# Designing a nanobody against a response regulator receiver domain

The target is a response regulator receiver domain-containing protein from Sphingobacteriaceae.

Target sequence: MDTLTKILVIGTNEKILATVLRLLNTNESWRATGVSNAEEALQKCREQHYQILLIGAGLTDTEEHDLSRRIKEIHTDIHVIPHYGGGSGLLFAEIYLALGTTNQAQ

Starting nanobody, numbered sequentially rather than by an antibody scheme: QLQLQESGPGLVKPSETLSLTCTVSGGALFLPNHIPGWIRQPPGKGLEWIGHIAQSGKTLYNPSLENRVTISVDTSKNQFSLKLSSVTAADTAVYYCARFELKKIGGLLRLEFYRGQGTLVTVSS

Structure prediction before any mutation:
């Protein structure tokens, strides 16, 4: 039984994106995939299911909301998390809490 | 009113263990969609998540600290604790106990947390 949590990360800053992917993929139960724009994110979601969309720097508020709307049309249960607050320092907490919210709702 | 209060020594010698306790009053330690944990802020830097502990007792830690950190809970005292071993000057920071929550705002999930006042822990000879 595959129990990997698939995380899609969108970001326009290559260095930040690479850092986020490296940190996320240190968790053996997670698989993080990076994309640099909204159309790549949509294509990835059409190819497979993701539990988390992590939105990094580089998108405007309008772009974030538009992307979130379009992604949820493909995967109604995906958690869309803007990467705010303490930057990468709070990254694991954001993801673990999102996954726990889904489990508790069930 | 929910309150989180850190307690513990403010000065720790290098190579020793930093030990803090968080006492929770005015609310339960565990609630749906809420998880207790620890964060810190080194001088001049941003917040850094240390770890959290679920009601089941399962702990999750920041990978950069995981070999040195232990978080535990005492439900009878409504407390949880942090131990960070083998400290160096790089561990000097304001340490906060916290209770984390993700809220849905405008279709996005946002991390929110309620934190204590914070306690400065200095690692120095």
């Amino acid at each position: 039984m595959d129990t990997l949590t698939k995380i899609l990360v969108i970001g326009t800053n290559e260095k930040i994106l690479a850092t986020v992917l490296r940190l996320l993929n240190t968790n053996e139960s997670w698989r993080a995939t990076g994309v640099s724009n909204a159309e790549e994110a949509l294509q990835k979601c059409r190819e497979q299911h993701y539990q988390i969309l992590l939105i990094g720097a580089g998108l405007t508020d309008t772009e974030e909301h538009d992307l979130s709307r379009r992604i949820k049309e493909i995967h109604t249960d995906i958690h869309v998390i803007p990467h705010y607050g303490g930057g990468s320092g709070l990254l694991f907490a954001e993801i673990y809490l999102a996954l726990g919210t889904t489990n508790q709702a069930q | 009113q929910l309150q989180l209060q850190e307690s513990g020594p403010g000065l720790v010698k290098p190579s020793e263990t930093l030990s803090l306790t968080c006492t929770v009053s005015g609310g339960a330690l565990f609630l749906p969609n809420h998880i207790p944990g620890w964060i810190r802020q080194p001088p001049g830097k941003g917040l850094e998540w240390i770890g959290h502990i679920a009601q089941s007792g399962k702990t999750l830690y920041n990978p950069s600290l995981e070999n040195r950190v232990t978080i535990s809970v005492d439900t009878s005292k409504n407390q949880f604790s942090l131990k960070l071993s083998s400290v160096t000057a790089a561990d000097t920071a304001v340490y906060y106990c916290a209770r984390f929550e993700l809220k849905k705002i405008g279709g996005l999930l946002r991390l929110e947390f309620y934190r204590g006042q914070g306690t400065l822990v200095t690692v120095s000879s």

All structures and binding effects here are predicted by computation, not measured in a laboratory.

## Variant 1

Q: The starting nanobody is the first baseline. What follows from changing its histidine 52 to leucine in CDR2 and glutamate 101 to isoleucine in CDR3?

A: Predicted binding is reduced. Binder His52 only grazes target Tyr96, and Glu101 has no lasting target contact, yet the variant cannot be placed reliably. The contacts do not explain the loss.

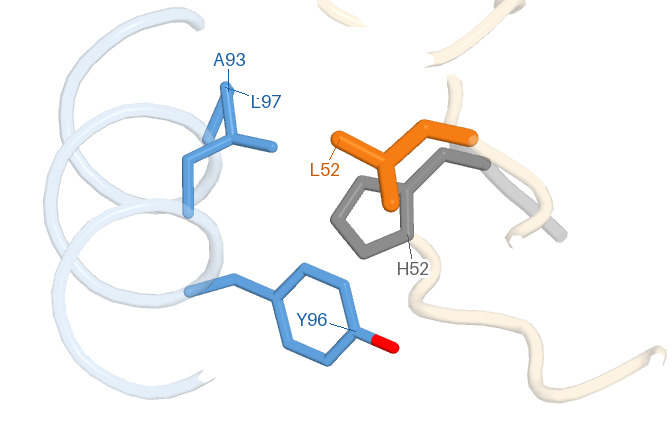
Histidine 52 to leucine, with the old side chain gray, the new one orange, and target Ala93, Tyr96 and Leu97 blue. Here and below, any dashes link polar atoms that lie close in one sampled model; the discussion ignores those that don't recur across predictions.

## Variant 2

Q: How does the binder fare with leucine 111 to histidine and phenylalanine 113 to leucine, both in CDR3?

A: The pair reduces predicted binding, leaving no dependable model of the complex. In the baseline, Leu111 rests against target Leu90 and Glu94, while Phe113 just reaches Leu90. Polar histidine may suit this partly nonpolar helix surface poorly, although either change could be responsible.

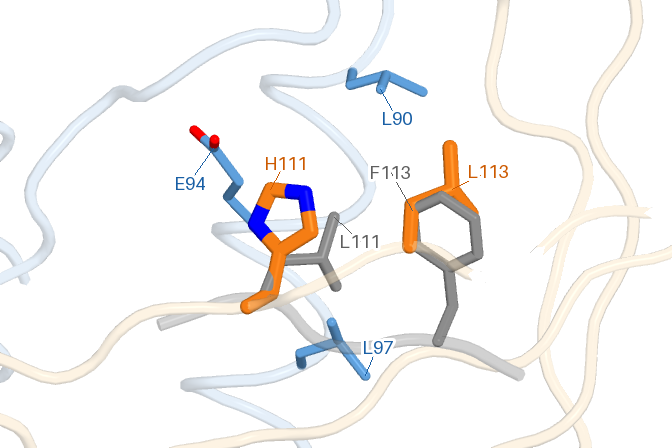
Leucine 111 to histidine and phenylalanine 113 to leucine, beside target Leu90, Glu94 and Leu97.

## Variant 3

Q: What about proline 32 to serine in CDR1, with leucine 109 to tyrosine in CDR3?

A: Predicted binding is reduced, and the binder's placement becomes uncertain. Pro32 merely brushes target Gln104, but Leu109 lies against His79 and Ile81 on a target strand and forms a backbone-to-backbone hydrogen bond with Val80. A bulky tyrosine could disturb that close pairing, while losing proline could loosen CDR1.

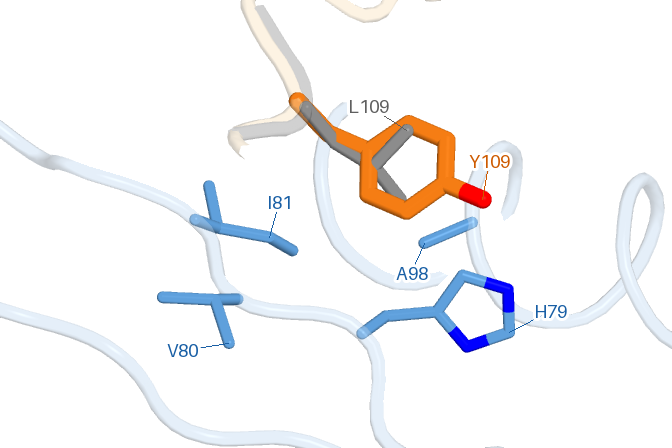
Leucine 109 to tyrosine, with target His79, Val80, Ile81 and Ala98.

## Variant 4

Q: What is the effect of proline 32 to glutamine together with leucine 108 to lysine in CDR3?

A: These changes reduce predicted binding, and no reliable arrangement emerges. Binder Leu108 covers target Val80 and Pro82, a nonpolar patch that probably offers little to a charged lysine. Pro32, despite its marginal contact with target Gln104, may also matter.

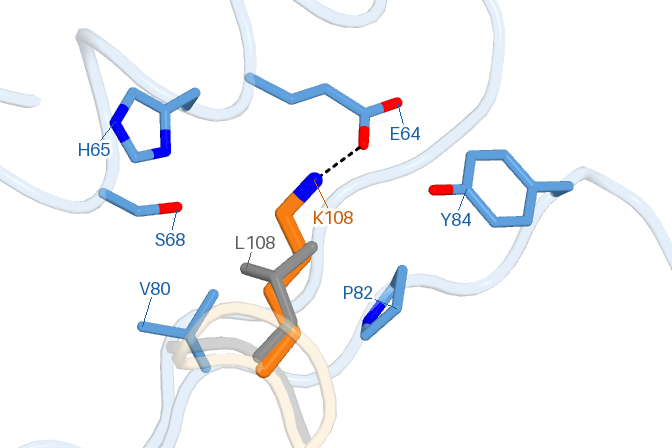
Leucine 108 to lysine, among target residues including Glu64, Val80 and Pro82.

## Variant 5

Q: What happens with glycine 107 to tyrosine and phenylalanine 113 to tyrosine, both in CDR3?

A: Predicted binding is greatly improved, and this variant becomes the baseline. Gly107 offers only a backbone hydrogen bond to target Lys72, whereas Tyr107 lies along the target helix over His65, Ser68, Arg69 and Lys72. A broad ring is well suited to covering the long carbon stems of arginine and lysine. Tyr113 also settles against target Leu90, which phenylalanine only skimmed. The wider footprint suggests that position 107 contributes more, but the pair does not separate the effects.

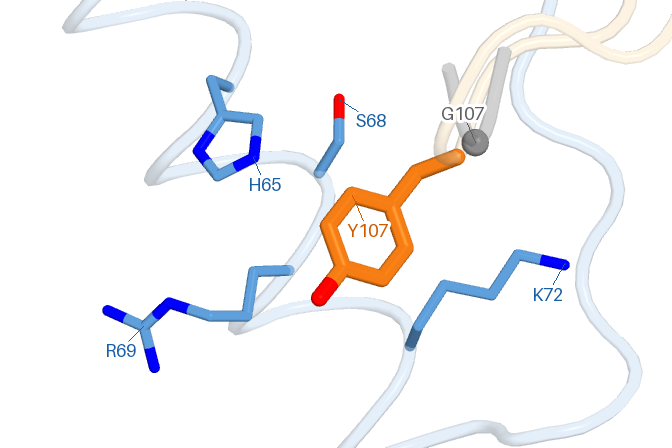
Glycine 107 to tyrosine, beside target His65, Ser68, Arg69 and Lys72.

## Variant 6

Q: How does this baseline respond to histidine 34 to tyrosine in CDR1 and tyrosine 107 to proline?

A: Its predicted binding is reduced. Neither residue at binder position 34 engages the target steadily. Pro107 still touches target His65 and Ser68 and makes a backbone hydrogen bond to Lys72, but the packing against Arg69 and Lys72 is gone. The smaller ring probably covers too little of the helix.

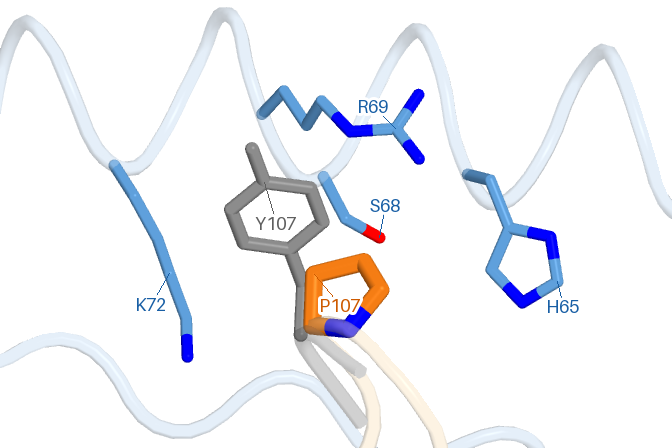
Tyrosine 107 to proline, with target His65, Ser68, Arg69 and Lys72.

## Variant 7

Q: What results from asparagine 33 to threonine in CDR1 and leucine 111 to asparagine in CDR3?

A: Predicted binding is sharply reduced, with no trustworthy placement. Asn33 has no stable target contact in this baseline, while Leu111 sits against target Leu90 and Glu94. As in variant 2, a polar residue at 111 accompanies a loss, suggesting a need for nonpolar packing, though neither variant isolates it.

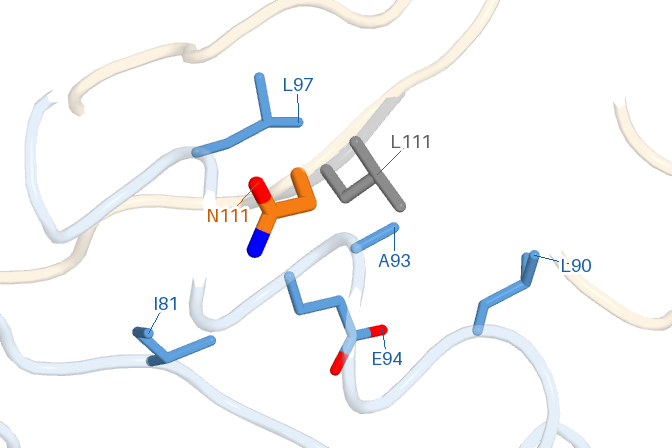
Leucine 111 to asparagine, among target residues including Leu90, Ala93 and Glu94.

## Variant 8

Q: Within CDR3, what do leucine 102 to isoleucine and leucine 108 to tryptophan do?

A: They reduce predicted binding. Ile102 keeps leucine's contact with target Leu97 but loses Ala98. Trp108 retains target Glu64, Val80 and Pro82 and adds a hydrogen bond to Ser68. Elsewhere, binder Leu47 meets target Leu90, and binder Arg110 leaves target Pro82. The added contacts apparently fail to offset the altered fit.

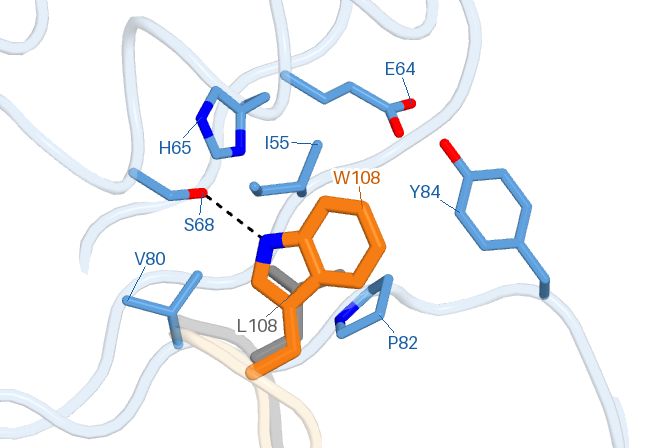
Leucine 108 to tryptophan, among target residues including Glu64, Ser68, Val80 and Pro82.

## Variant 9

Q: What does phenylalanine 100 to tyrosine, in CDR3, do alone?

A: Predicted binding is reduced. Phe100 presses against target Leu97, whereas Tyr100 hardly reaches it. The only chemical difference is a hydroxyl group, which may shift the ring because it needs extra room or a hydrogen-bonding partner.

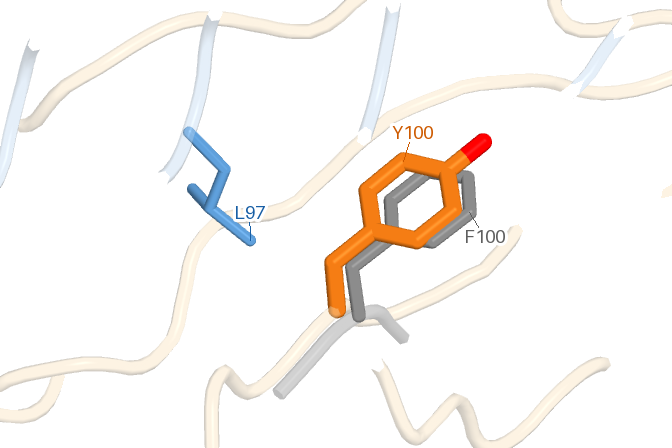
Phenylalanine 100 to tyrosine, beside target Leu97.

## Variant 10

Q: How do tyrosine 107 to aspartate and arginine 110 to methionine, both in CDR3, compare with the baseline?

A: Predicted binding is greatly reduced, and the complex cannot be modelled with confidence. The changes remove both the ring spanning target His65, Ser68, Arg69 and Lys72 and the arginine resting on target Pro82. Aspartate might seem a match for the positive charges on that helix, but any attraction appears insufficient here.

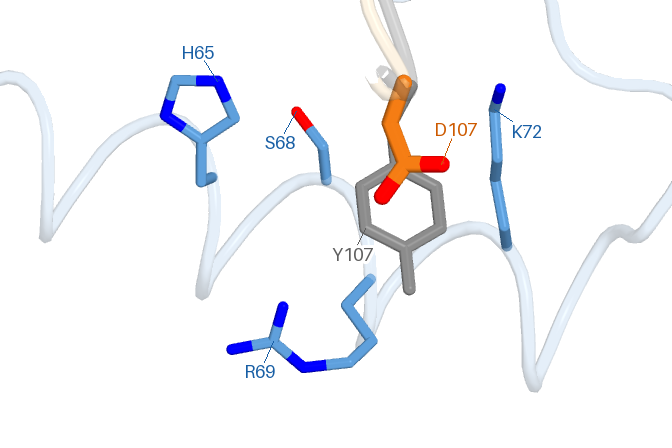
Tyrosine 107 to aspartate, with target His65, Ser68, Arg69 and Lys72.

## Variant 11

Q: What if tyrosine 107 to aspartate is paired with phenylalanine 100 to leucine?

A: This combination strongly reduces predicted binding. Asp107 makes backbone hydrogen bonds to target Ser68 and Lys72 but loses tyrosine's packing, and Leu100 only grazes target Leu97. Binder Leu108 gains target His65, while binder Arg110 loses target Pro82. Uncovering the helix is a plausible cause, although the share due to position 100 cannot be read from this pair.

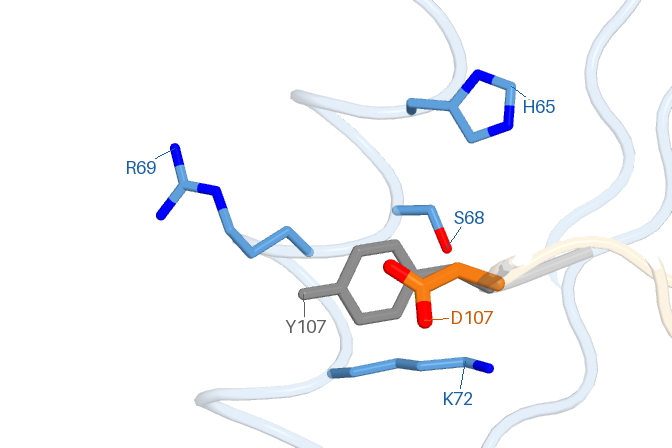
Tyrosine 107 to aspartate, near target His65, Ser68, Arg69 and Lys72.

## Variant 12

Q: What comes of isoleucine 35 to tyrosine in CDR1, with tyrosine 113 to phenylalanine?

A: Predicted binding is improved, and both changes enter the baseline. Each position keeps its target partner: Leu97 for residue 35 and Leu90 for residue 113. Binder Leu111 trades target Leu90 for Ala93. Tyr35 may cover Leu97 more fully than isoleucine, but the contacts do not show which change helps. With position 113 back to its starting residue, the hydroxyl there appears dispensable.

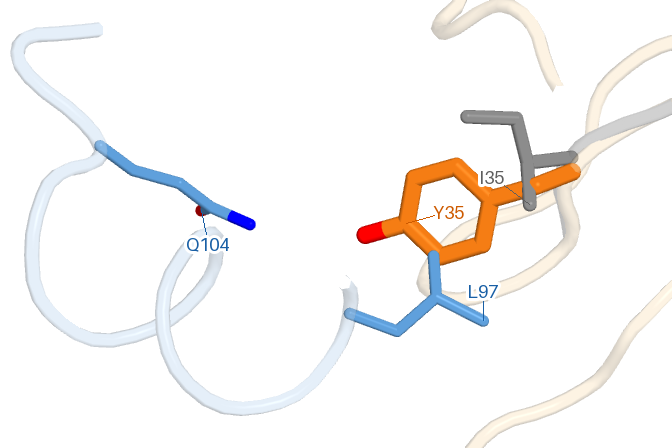
Isoleucine 35 to tyrosine, beside target Leu97 and Gln104.

## Variant 13

Q: How does the binder fare with tyrosine 35 to tryptophan and tyrosine 107 to glutamine?

A: The result is reduced predicted binding. Trp35 meets target Leu97 as tyrosine does. Gln107 packs only against target Ser68, with a backbone hydrogen bond to Lys72, and gives up His65 and Arg69. A flexible polar chain seems a poor substitute for a flat ring, though tryptophan may carry its own cost.

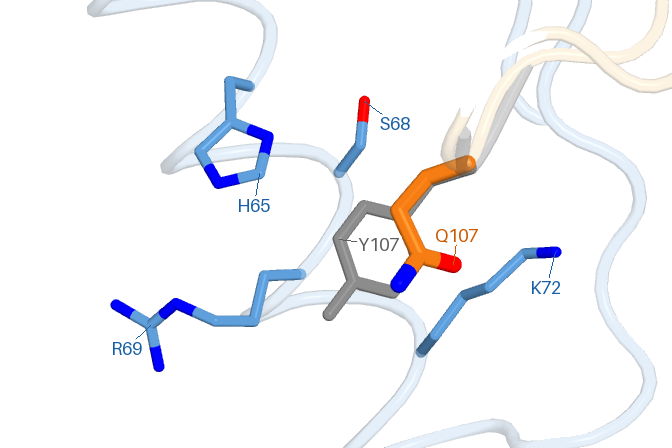
Tyrosine 107 to glutamine, with target His65, Ser68, Arg69 and Lys72.

## Variant 14

Q: What is the effect of tyrosine 61 to phenylalanine in CDR2?

A: Predicted binding is essentially unchanged, so the baseline keeps Tyr61. Either ring makes only glancing contact with target Tyr96, which suggests that the hydroxyl contributes little at this edge of the interface.

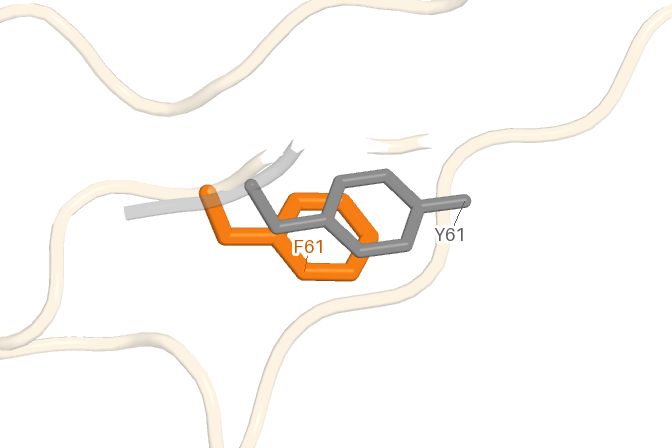
Tyrosine 61 to phenylalanine, with no target residue near enough to be drawn.

## Variant 15

Q: What does phenylalanine 100 to leucine do by itself on the current baseline?

A: It improves predicted binding and is carried forward. Leu100 packs against target Leu97, as phenylalanine does, but other contacts shift. Binder Glu48 gains target Gly89, binder Leu111 moves from target Ala93 back to Leu90, and binder Leu109 loses target Ala98. The smaller side chain may let the surfaces settle together more comfortably. This points to Asp107 as the likelier problem in variant 11, although positions 35 and 113 also differ there.

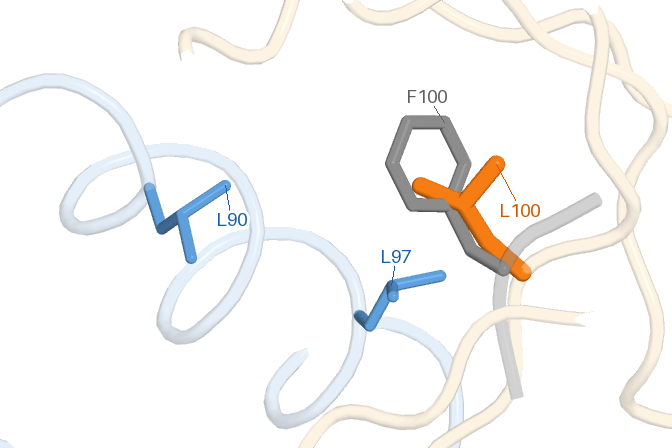
Phenylalanine 100 to leucine, beside target Leu90 and Leu97.

## Variant 16

Q: What happens when leucine 60 to tyrosine in CDR2 accompanies tyrosine 107 to aspartate?

A: Predicted binding is reduced. Tyr60 preserves leucine's contact with target Tyr96, while Asp107 again exchanges broad helix packing for backbone hydrogen bonds to target Ser68 and Lys72. Aspartate has now accompanied a loss with three different partner changes, strengthening the inference that it is unsuitable here.

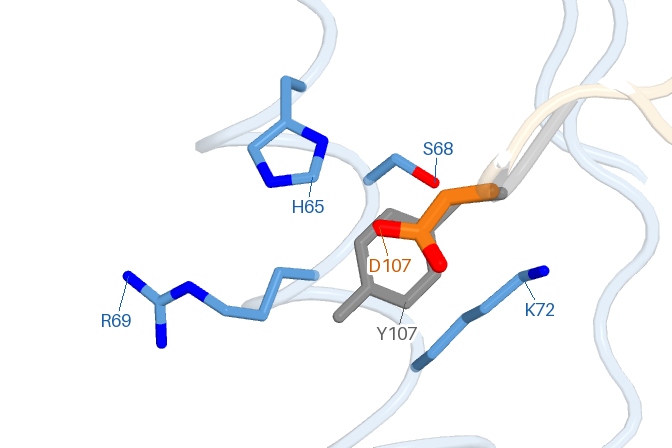
Tyrosine 107 to aspartate, beside target His65, Ser68, Arg69 and Lys72.

## Variant 17

Q: What follows from leucine 102 to valine and tyrosine 107 to valine?

A: Predicted binding is greatly reduced. Val102 holds target Leu97 but no longer reaches Ala98, and Val107 keeps only target Lys72 among tyrosine's partners. Binder Leu109 picks up target Ala98 without rescuing the variant. Nonpolar character alone seems insufficient, and reach probably matters too.

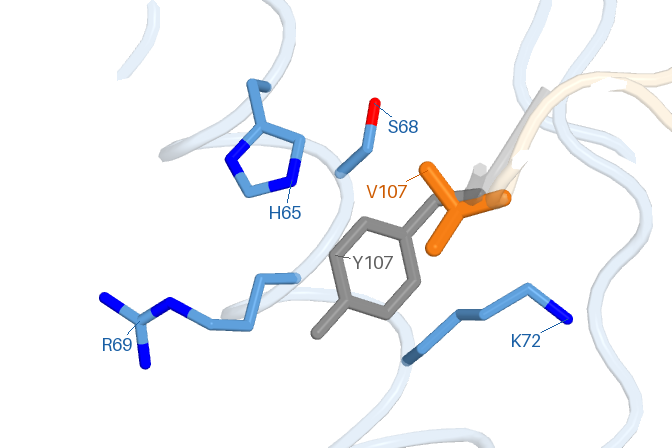
Tyrosine 107 to valine, with target His65, Ser68, Arg69 and Lys72.

## What this target wants from a binder

The best design is variant 15, whose predicted binding is greatly improved over the start and whose interface is modelled with confidence. It carries isoleucine 35 to tyrosine, phenylalanine 100 to leucine and glycine 107 to tyrosine.

Final sequence: QLQLQESGPGLVKPSETLSLTCTVSGGALFLPNHYPGWIRQPPGKGLEWIGHIAQSGKTLYNPSLENRVTISVDTSKNQFSLKLSSVTAADTAVYYCARLELKKIGYLLRLEFYRGQGTLVTVSS

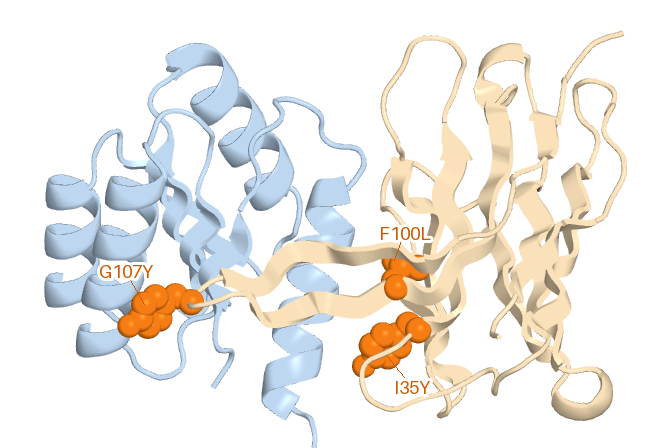
The whole final complex, with the target pale blue, the binder pale orange, and side chains that differ from the start as orange spheres.

The predictions favor a CDR3 that covers the target's helices and strand with aromatic and leucine side chains. Tyrosine is preferred at binder position 107, spanning target His65, Ser68, Arg69 and Lys72. Next along the loop, Leu108 covers target Val80 and Pro82, Leu109 pairs its backbone with target Val80, and Arg110 rests on target Pro82.

Around target Leu97, the favored binder residues are Tyr35, Leu100 and Leu102, the last also reaching target Ala98. In the final model, Tyr35 and Asn33 both hydrogen-bond to target Gln104. Binder Leu111 and Phe113 supply nonpolar contact with target Leu90. Framework Trp49, never varied, lies across target Leu90, Phe92, Ala93 and Tyr96, supported by binder Leu60 and Pro63.

The predictions disfavor tyrosine at binder position 100. They also argue against small or nonaromatic residues at 107, polar ones at 111, isoleucine or valine at 102, lysine or tryptophan at 108, and tyrosine at 109, though these lessons come from paired changes and are less certain. Overall, they favor well-fitted packing over added charge or extra hydrogen bonds.